The target is a putative pterin-4-alpha-carbinolamine dehydratase from Micromonosporaceae.

Target sequence: MGVVWKRGQRHDYLSEAFSQLPGWMRDGDGIKRTLQLDDAQHTVLTERITVAADALGVRPHIRRLDGRTQIKVCCGSESALTPSEVGLAARIEAIYSQITR

Starting nanobody, numbered sequentially along the chain: QVQLAESGGGLVQPGGSLRLSCSASGGISDFFLTGWYRQAPGKQRELVASIVDVGIIFTNYADSVKGRFTISRDNVEKRVYLEMNNLKPEDTAVYYCNAQDDDDDYWGQGTQVTVSS

In silico complex, binder last:
């Protein structure tokens, strides 16, 4: 493995960080997470996600389906992760942990 | 213009410890996406440890250094550190700090770590 460093072959620290968020998956140009929550937990999570997302300038899409909460975060046309997307996902996991404690 | 500088390398006996430091000049106040790499003679440069701060801190380590090395940040000093414990001869290498923004990579000139009895 002697690899000549080229533009676009730099290490992807954000993808490394994202891989440490179990349950989050790539979904097209964004990322997604599905959580098992009751209705009260869903309401609390949604409220707290909205505050965090506003602070990060990211627009999540949250749906409630059959006892599950589905969260999608899309960065538009690029396939590359952004710091704000990974940051929101990490914050959502922290909120989820607190709510389900 | 961002320039990275490593320090803290040296000669140490097996089982010893060293602490590497990485600092930046030229406008970066925080190291959001950083890593420590090493390159031994005749070998590929390899990632040793990385630290990512996106409001929550993520770290990652090469398997060969897990449990022995610790990457950390100091927000007061604006530095990234690599604490190396229980050093082994195979850790002998030049250690480089890397930092990234958007499409740009920044590298230091490296610091030599030699582990020899």
């Amino acid at each position: 493995m002697g690899v000549v460093w080229k533009r676009g072959q730099r290490h992807d620290y954000l993808s490394e960080a994202f891989s440490q968020l179990p349950g989050w998956m790539r979904d097209g140009d964004g990322i997604k997470r599905t959580l098992q929550l009751d209705d009260a937990q869903h309401t609390v999570l949604t409220e707290r996600i909205t505050v965090a997302a506003d602070a990060l300038g990211v627009r999540p899409h949250i749906r409630r389906l059959d006892g599950r909460t589905q969260i999608k975060v899309c960065c538009g046309s690029e396939s590359a992760l952004t710091p704000s997307e990974v940051g929101l996902a990490a914050r959502i996991e922290a909120i989820y942990s607190q709510i389900t404690r | 213009q961002v320039q990275l500088a490593e320090s803290g390398g040296g000669l140490v006996q097996p089982g010893g410890s060293l602490r590497l430091s990485c600092s930046a000049s030229g406008g970066i106040s925080d190291f959001f996406l950083t890593g420590w790499y090493r390159q031994a003679p005749g070998k590929q440069r390899e990632l040793v440890a990385s630290i990512v701060d996106v409001g929550i801190i993520f770290t990652n380590y090469a398997d060969s250094v897990k449990g022995r090395f610790t990457i950390s940040r100091d927000n007061v000093e604006k530095r990234v550190y690599l604490e190396m414990n229980n050093l082994k001869p195979e850790d002998t290498a030049v250690y480089y700090c890397n930092a990234q923004d958007d499409d740009d990579d920044y590298w230091g000139q490296g610091t030599q770590v030699t582990v020899s009895s």

All structures and binding changes here come from computer prediction, with nothing measured in the lab.

## Position 54

Q: What does V54L do in the nanobody's CDR2?

A: It is expected to leave affinity about the same, so the starting design remains the reference, our running best. Valine rests against target P83, V86 and G87. Leucine keeps these and reaches target L14, so this nonpolar patch seems to accept extra bulk without rewarding it.

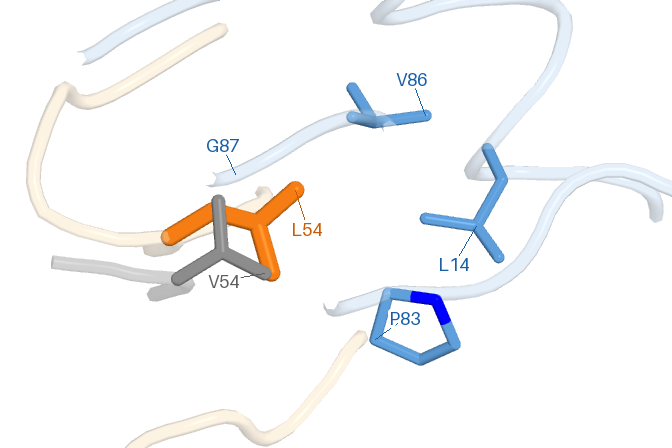
V54L beside target L14, P83, V86 and G87, with the old side chain gray, the new one orange and target residues blue. The close-ups each come from a single predicted structure, whose polar contacts are dashed; a bond that most other predictions lack is treated as absent in the text.

## Positions 50 and 102

Q: How do S50T in CDR2 and D102I in CDR3 fare together?

A: The pair is expected to enhance affinity and becomes the reference. Threonine keeps serine's contact with target Y13 and hydrogen bond to target E16, and adds packing against E16. Position 102 still bonds to target R10 through its backbone, which needs no particular side chain. Either mutation could be responsible.

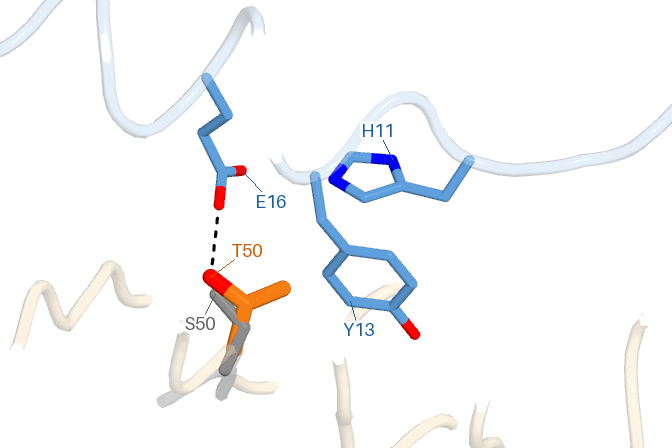
S50T with target H11, Y13 and E16.

## Positions 33 and 100

Q: What about L33Y in CDR1 with Q100L in CDR3?

A: This variant is far inferior by the score, with no reliable binding pose. In the reference, L33 touches target Y13 and L14, while Q100 hydrogen-bonds to target R10 and the H11 backbone. Leucine's side chain cannot make those bonds, and tyrosine may crowd position 33.

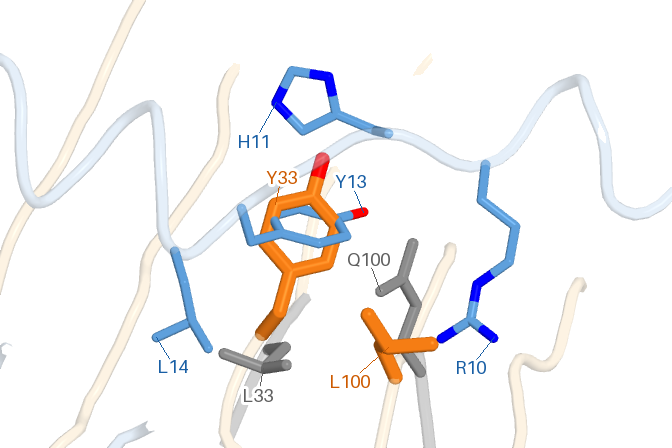
Q100L and L33Y laid onto the earlier pose, near target R10, H11, Y13 and L14.

## Positions 33 and 98

Q: Does it help to combine L33W with N98W in CDR3?

A: The calculation strongly disfavors this and cannot place the nanobody with confidence. Both original residues meet target Y13, L33 by packing and N98 by a hydrogen bond. Two tryptophans may be too bulky around that ring.

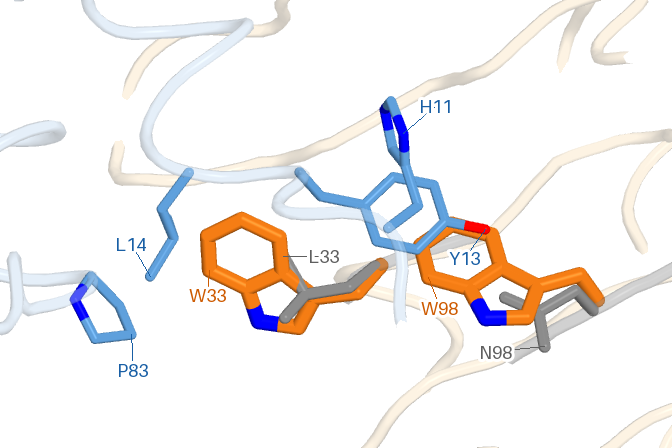
L33W and N98W on the earlier pose, with target H11, Y13, L14 and P83.

## Positions 54 and 98

Q: What happens with V54N and N98S?

A: They are expected to reduce affinity sharply, and no dependable pose emerges. Asparagine brings a polar amide to the nonpolar patch at target P83, V86 and G87, while serine may be too short to bond to target Y13. Their effects cannot be separated.

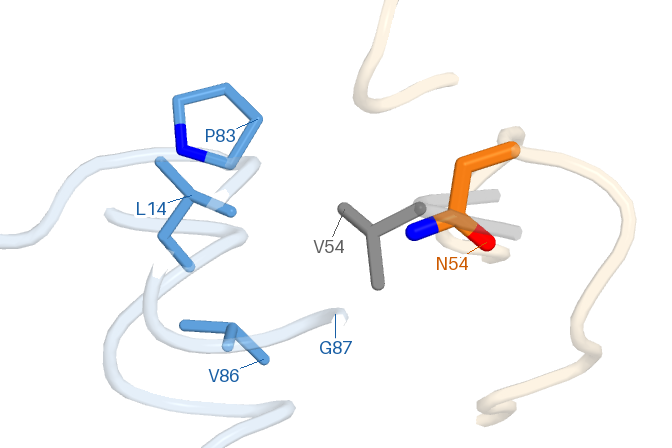
V54N on the earlier pose, beside target L14, P83, V86 and G87.

## Position 100

Q: How does Q100S do alone?

A: It is expected to hurt badly, leaving the binding pose uncertain. Glutamine lies against target R10 and Y13 while hydrogen-bonding to R10 and the H11 backbone. Serine is also polar, but probably lacks the reach to do all this.

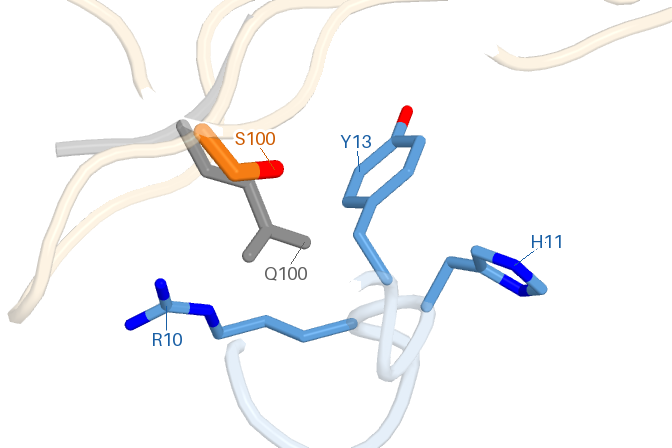
Q100S on the earlier pose, with target R10, H11 and Y13.

## Positions 52 and 102

Q: What comes of V52I in CDR2 plus I102V?

A: The variant is inferior by the score. I52 keeps valine's contacts with target Y13 and A17 and adds E16, while V102 retains the backbone bond to target R10. The contacts do not explain the decline.

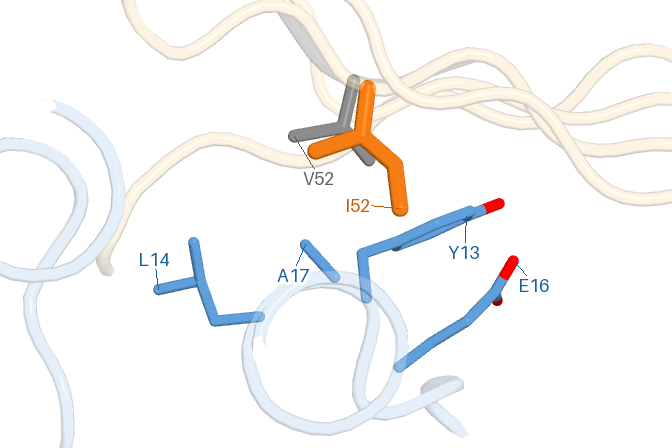
V52I among target Y13, L14, E16 and A17.

## Positions 58 and 102

Q: How about F58W in CDR2 with I102Q?

A: A large drop in affinity is expected, and the model finds no convincing pose. F58 nestles among target A17, Q20, L21, V86 and A90, where tryptophan may not fit. I102Q could also contribute, although that position bonds to target R10 only through its backbone.

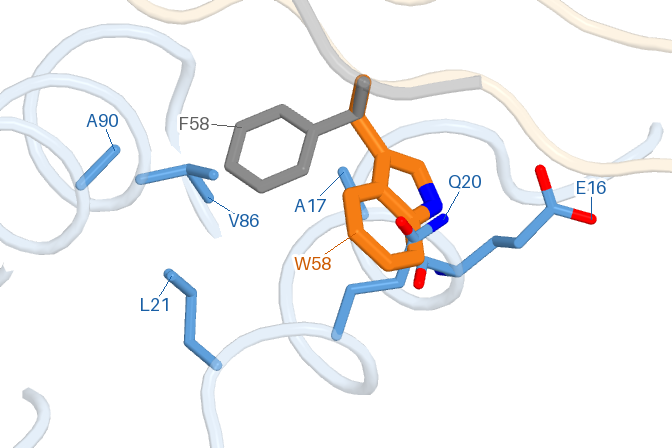
F58W on the earlier pose, amid target E16, A17, Q20, L21, V86 and A90.

## Positions 32 and 56

Q: What follows from F32Y in CDR1 and I56V in CDR2?

A: The calculation favors the pair, making it the new reference. Neither aromatic residue at 32 touches the target steadily, and V56 meets target A90 as isoleucine did. Framework Y96 loses a contact with target V3. None of this accounts for the gain.

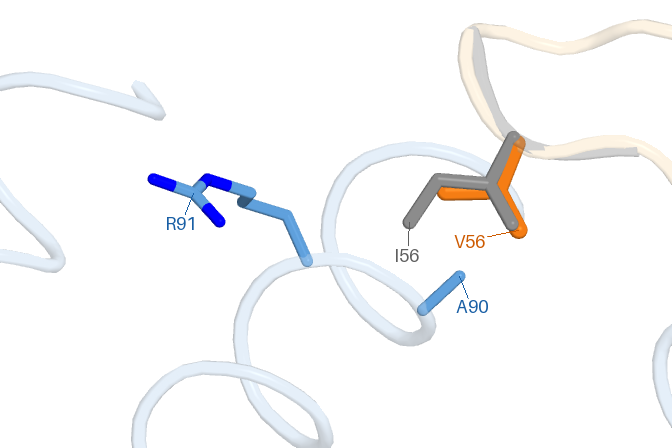
I56V next to target A90 and R91.

## Position 50

Q: What if T50S restores the original serine?

A: The result is far inferior by the score, with no trustworthy pose. Threonine packs against target Y13 and E16 and hydrogen-bonds to E16. Its methyl group may steady this arrangement, but the starting design docks with serine, so the size of the drop is hard to explain.

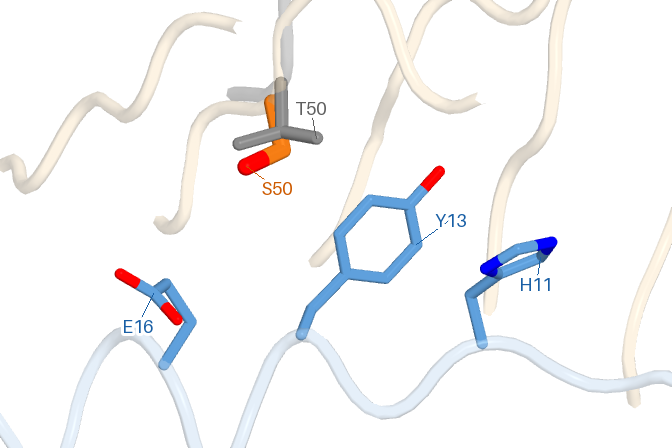
T50S near target H11, Y13 and E16.

## Position 33

Q: What does L33A do?

A: It is expected to help, and the reference now carries it. Alanine keeps the contact with target Y13 but gives up L14. Nanobody Y32 now reaches target L14 and P83, and nanobody I102 also meets P83. The smaller side chain plausibly lets both loops settle against the target, which fits the poor showing of variants with large rings at 33.

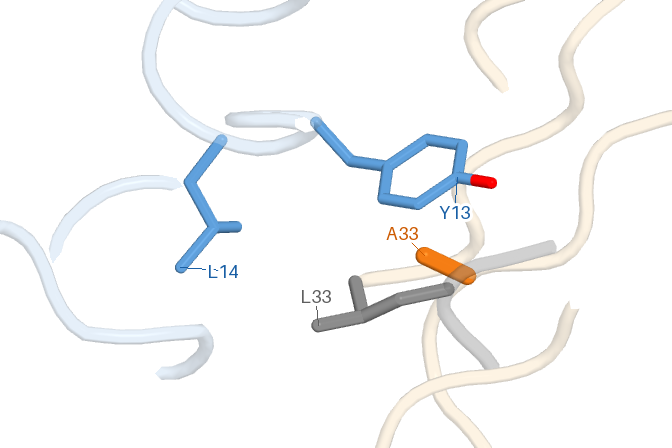
L33A beside target Y13 and L14.

## Positions 52 and 102 again

Q: How do V52P and I102T perform?

A: They are strongly disfavored by the calculation, which yields no credible pose. Proline may distort the backbone where V52 meets target Y13 and A17. Threonine puts a hydroxyl where I102 touches target P83. Neither mutation is isolated here.

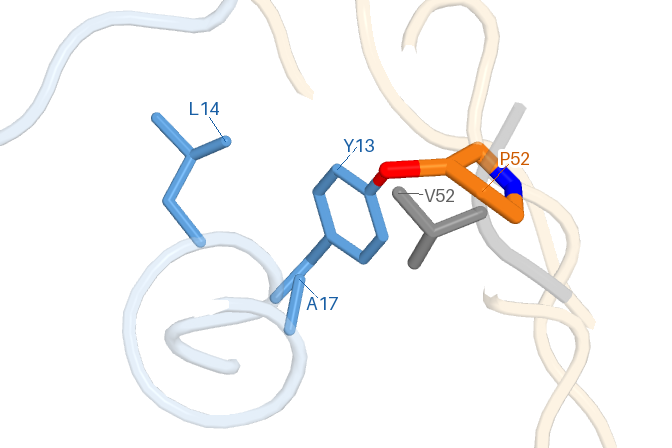
V52P with target Y13, L14 and A17.

## Positions 102 and 104

Q: What is the effect of I102V and D104Y, both in CDR3?

A: Affinity is expected to hold roughly steady, and the reference stays. Valine touches target P83 as isoleucine does. Position 104 only grazes target R10 with either side chain, so its chemistry probably matters little.

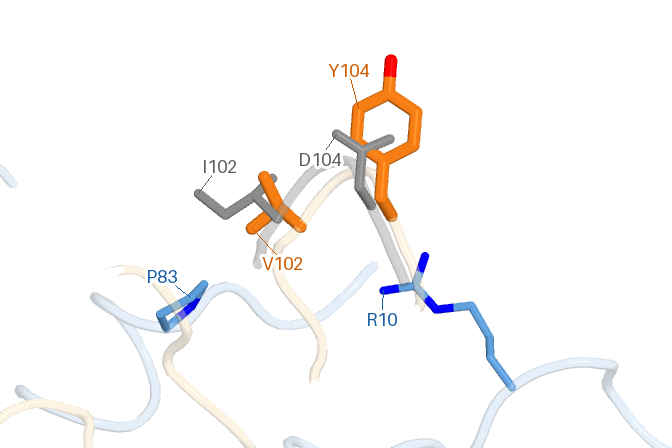
I102V and D104Y with target R10 and P83.

## Positions 50 and 102 again

Q: What if T50S and I102D are restored together?

A: The variant is about level by the score, so the reference is kept. S50 loses packing against target E16 but keeps the hydrogen bond. D102 trades target P83 for a backbone bond to target R10, and framework L47 gains contact with target H11. Serine's earlier penalty therefore seems to depend on the surrounding sequence.

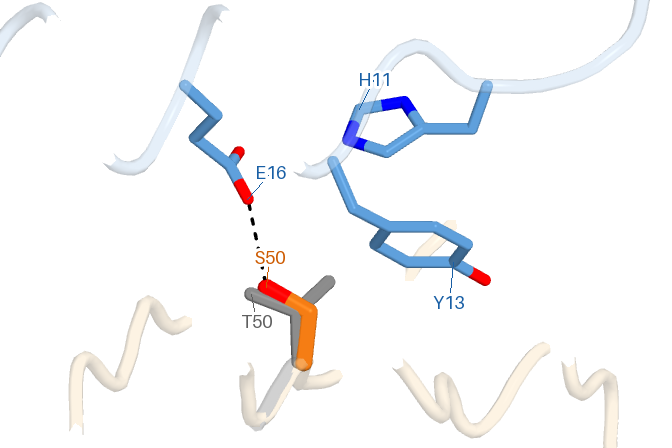
T50S alongside target H11, Y13 and E16.

## Position 58

Q: How does F58I compare?

A: It is expected to reduce affinity. Isoleucine still touches target A17 and Q20 but misses L21 and A90. Nanobody T59 also loses its backbone bond to target Q20, and framework R45 its contact with target W5. Phenylalanine's flat ring appears to span this site better.

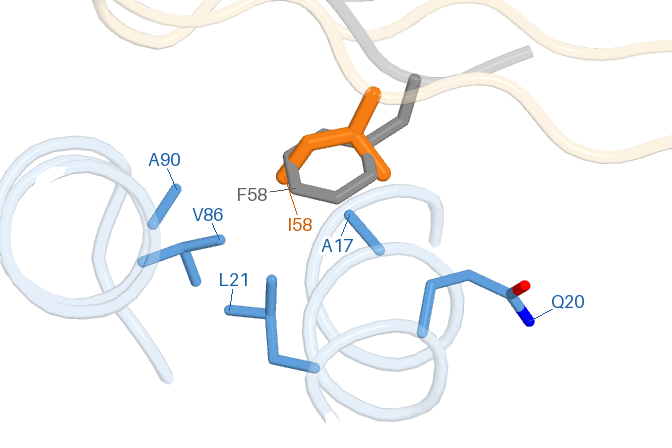
F58I among target A17, Q20, L21, V86 and A90.

## Positions 32 and 105

Q: What do Y32L and the CDR3 mutation D105Y do together?

A: They are expected to hurt considerably. L32 keeps target P83 but loses L14, while Y105 adds target W5 to its R10 contact, giving up a negative charge beside that arginine. Nanobody G35 loses its backbone bond to target Y13, and T50 and V52 lose packing against target E16 and A17, respectively. Either mutation might be unsettling the central interface.

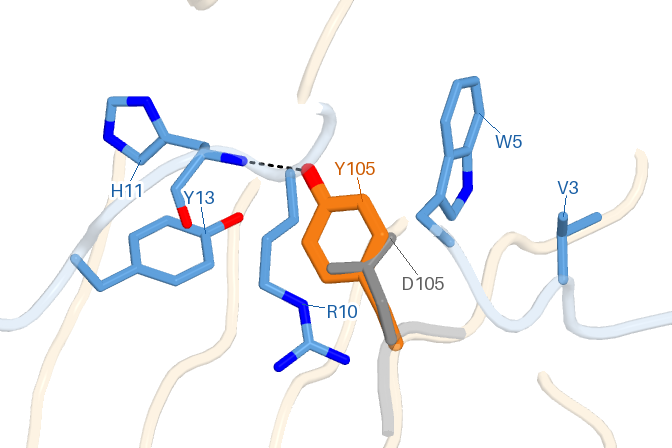
D105Y with target V3, W5, R10, H11 and Y13.

## The resulting design

The best design carries F32Y, L33A, S50T, I56V and D102I. It is far superior to the start by the score, and its interface is confidently predicted.

Final sequence: QVQLAESGGGLVQPGGSLRLSCSASGGISDFYATGWYRQAPGKQRELVATIVDVGVIFTNYADSVKGRFTISRDNVEKRVYLEMNNLKPEDTAVYYCNAQDIDDDYWGQGTQVTVSS

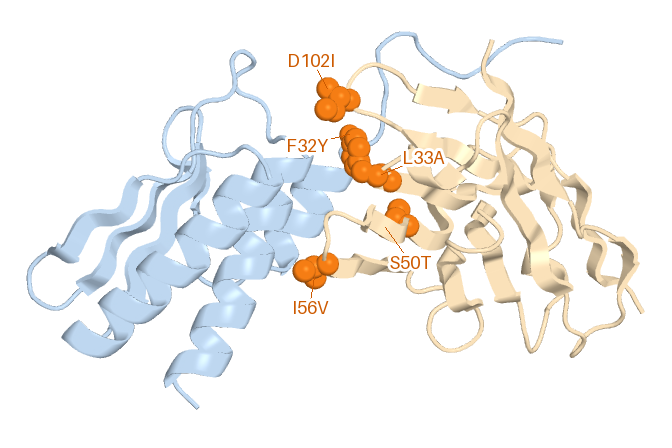
The final complex, with the target pale blue, the nanobody pale orange and side chains that differ from the start as orange spheres.

## What this target wants

The predictions favor a close fit around target Y13. Nanobody Y37, N98 and the G35 backbone hydrogen-bond to it, while A33, T50 and V52 pack against it. A small residue at 33 is favored, apparently letting Y32 reach target L14 and P83.

On the polar side, the calculation prefers the long amide of nanobody Q100 for target R10 and H11. A small hydroxyl-bearing residue at 50 joins N60 in bonding to target E16, with threonine the safer choice.

For the nonpolar helical surface, it favors valine or leucine at nanobody position 54, and phenylalanine at 58 to span target A17, Q20, L21 and A90. Positions 102 and 104 look more forgiving.

The clearest things to avoid are shortening Q100 and swapping F58 for isoleucine. Bulky rings at 33 or 98, tryptophan at 58, proline at 52 and asparagine at 54 also look risky, though each appears only alongside another mutation.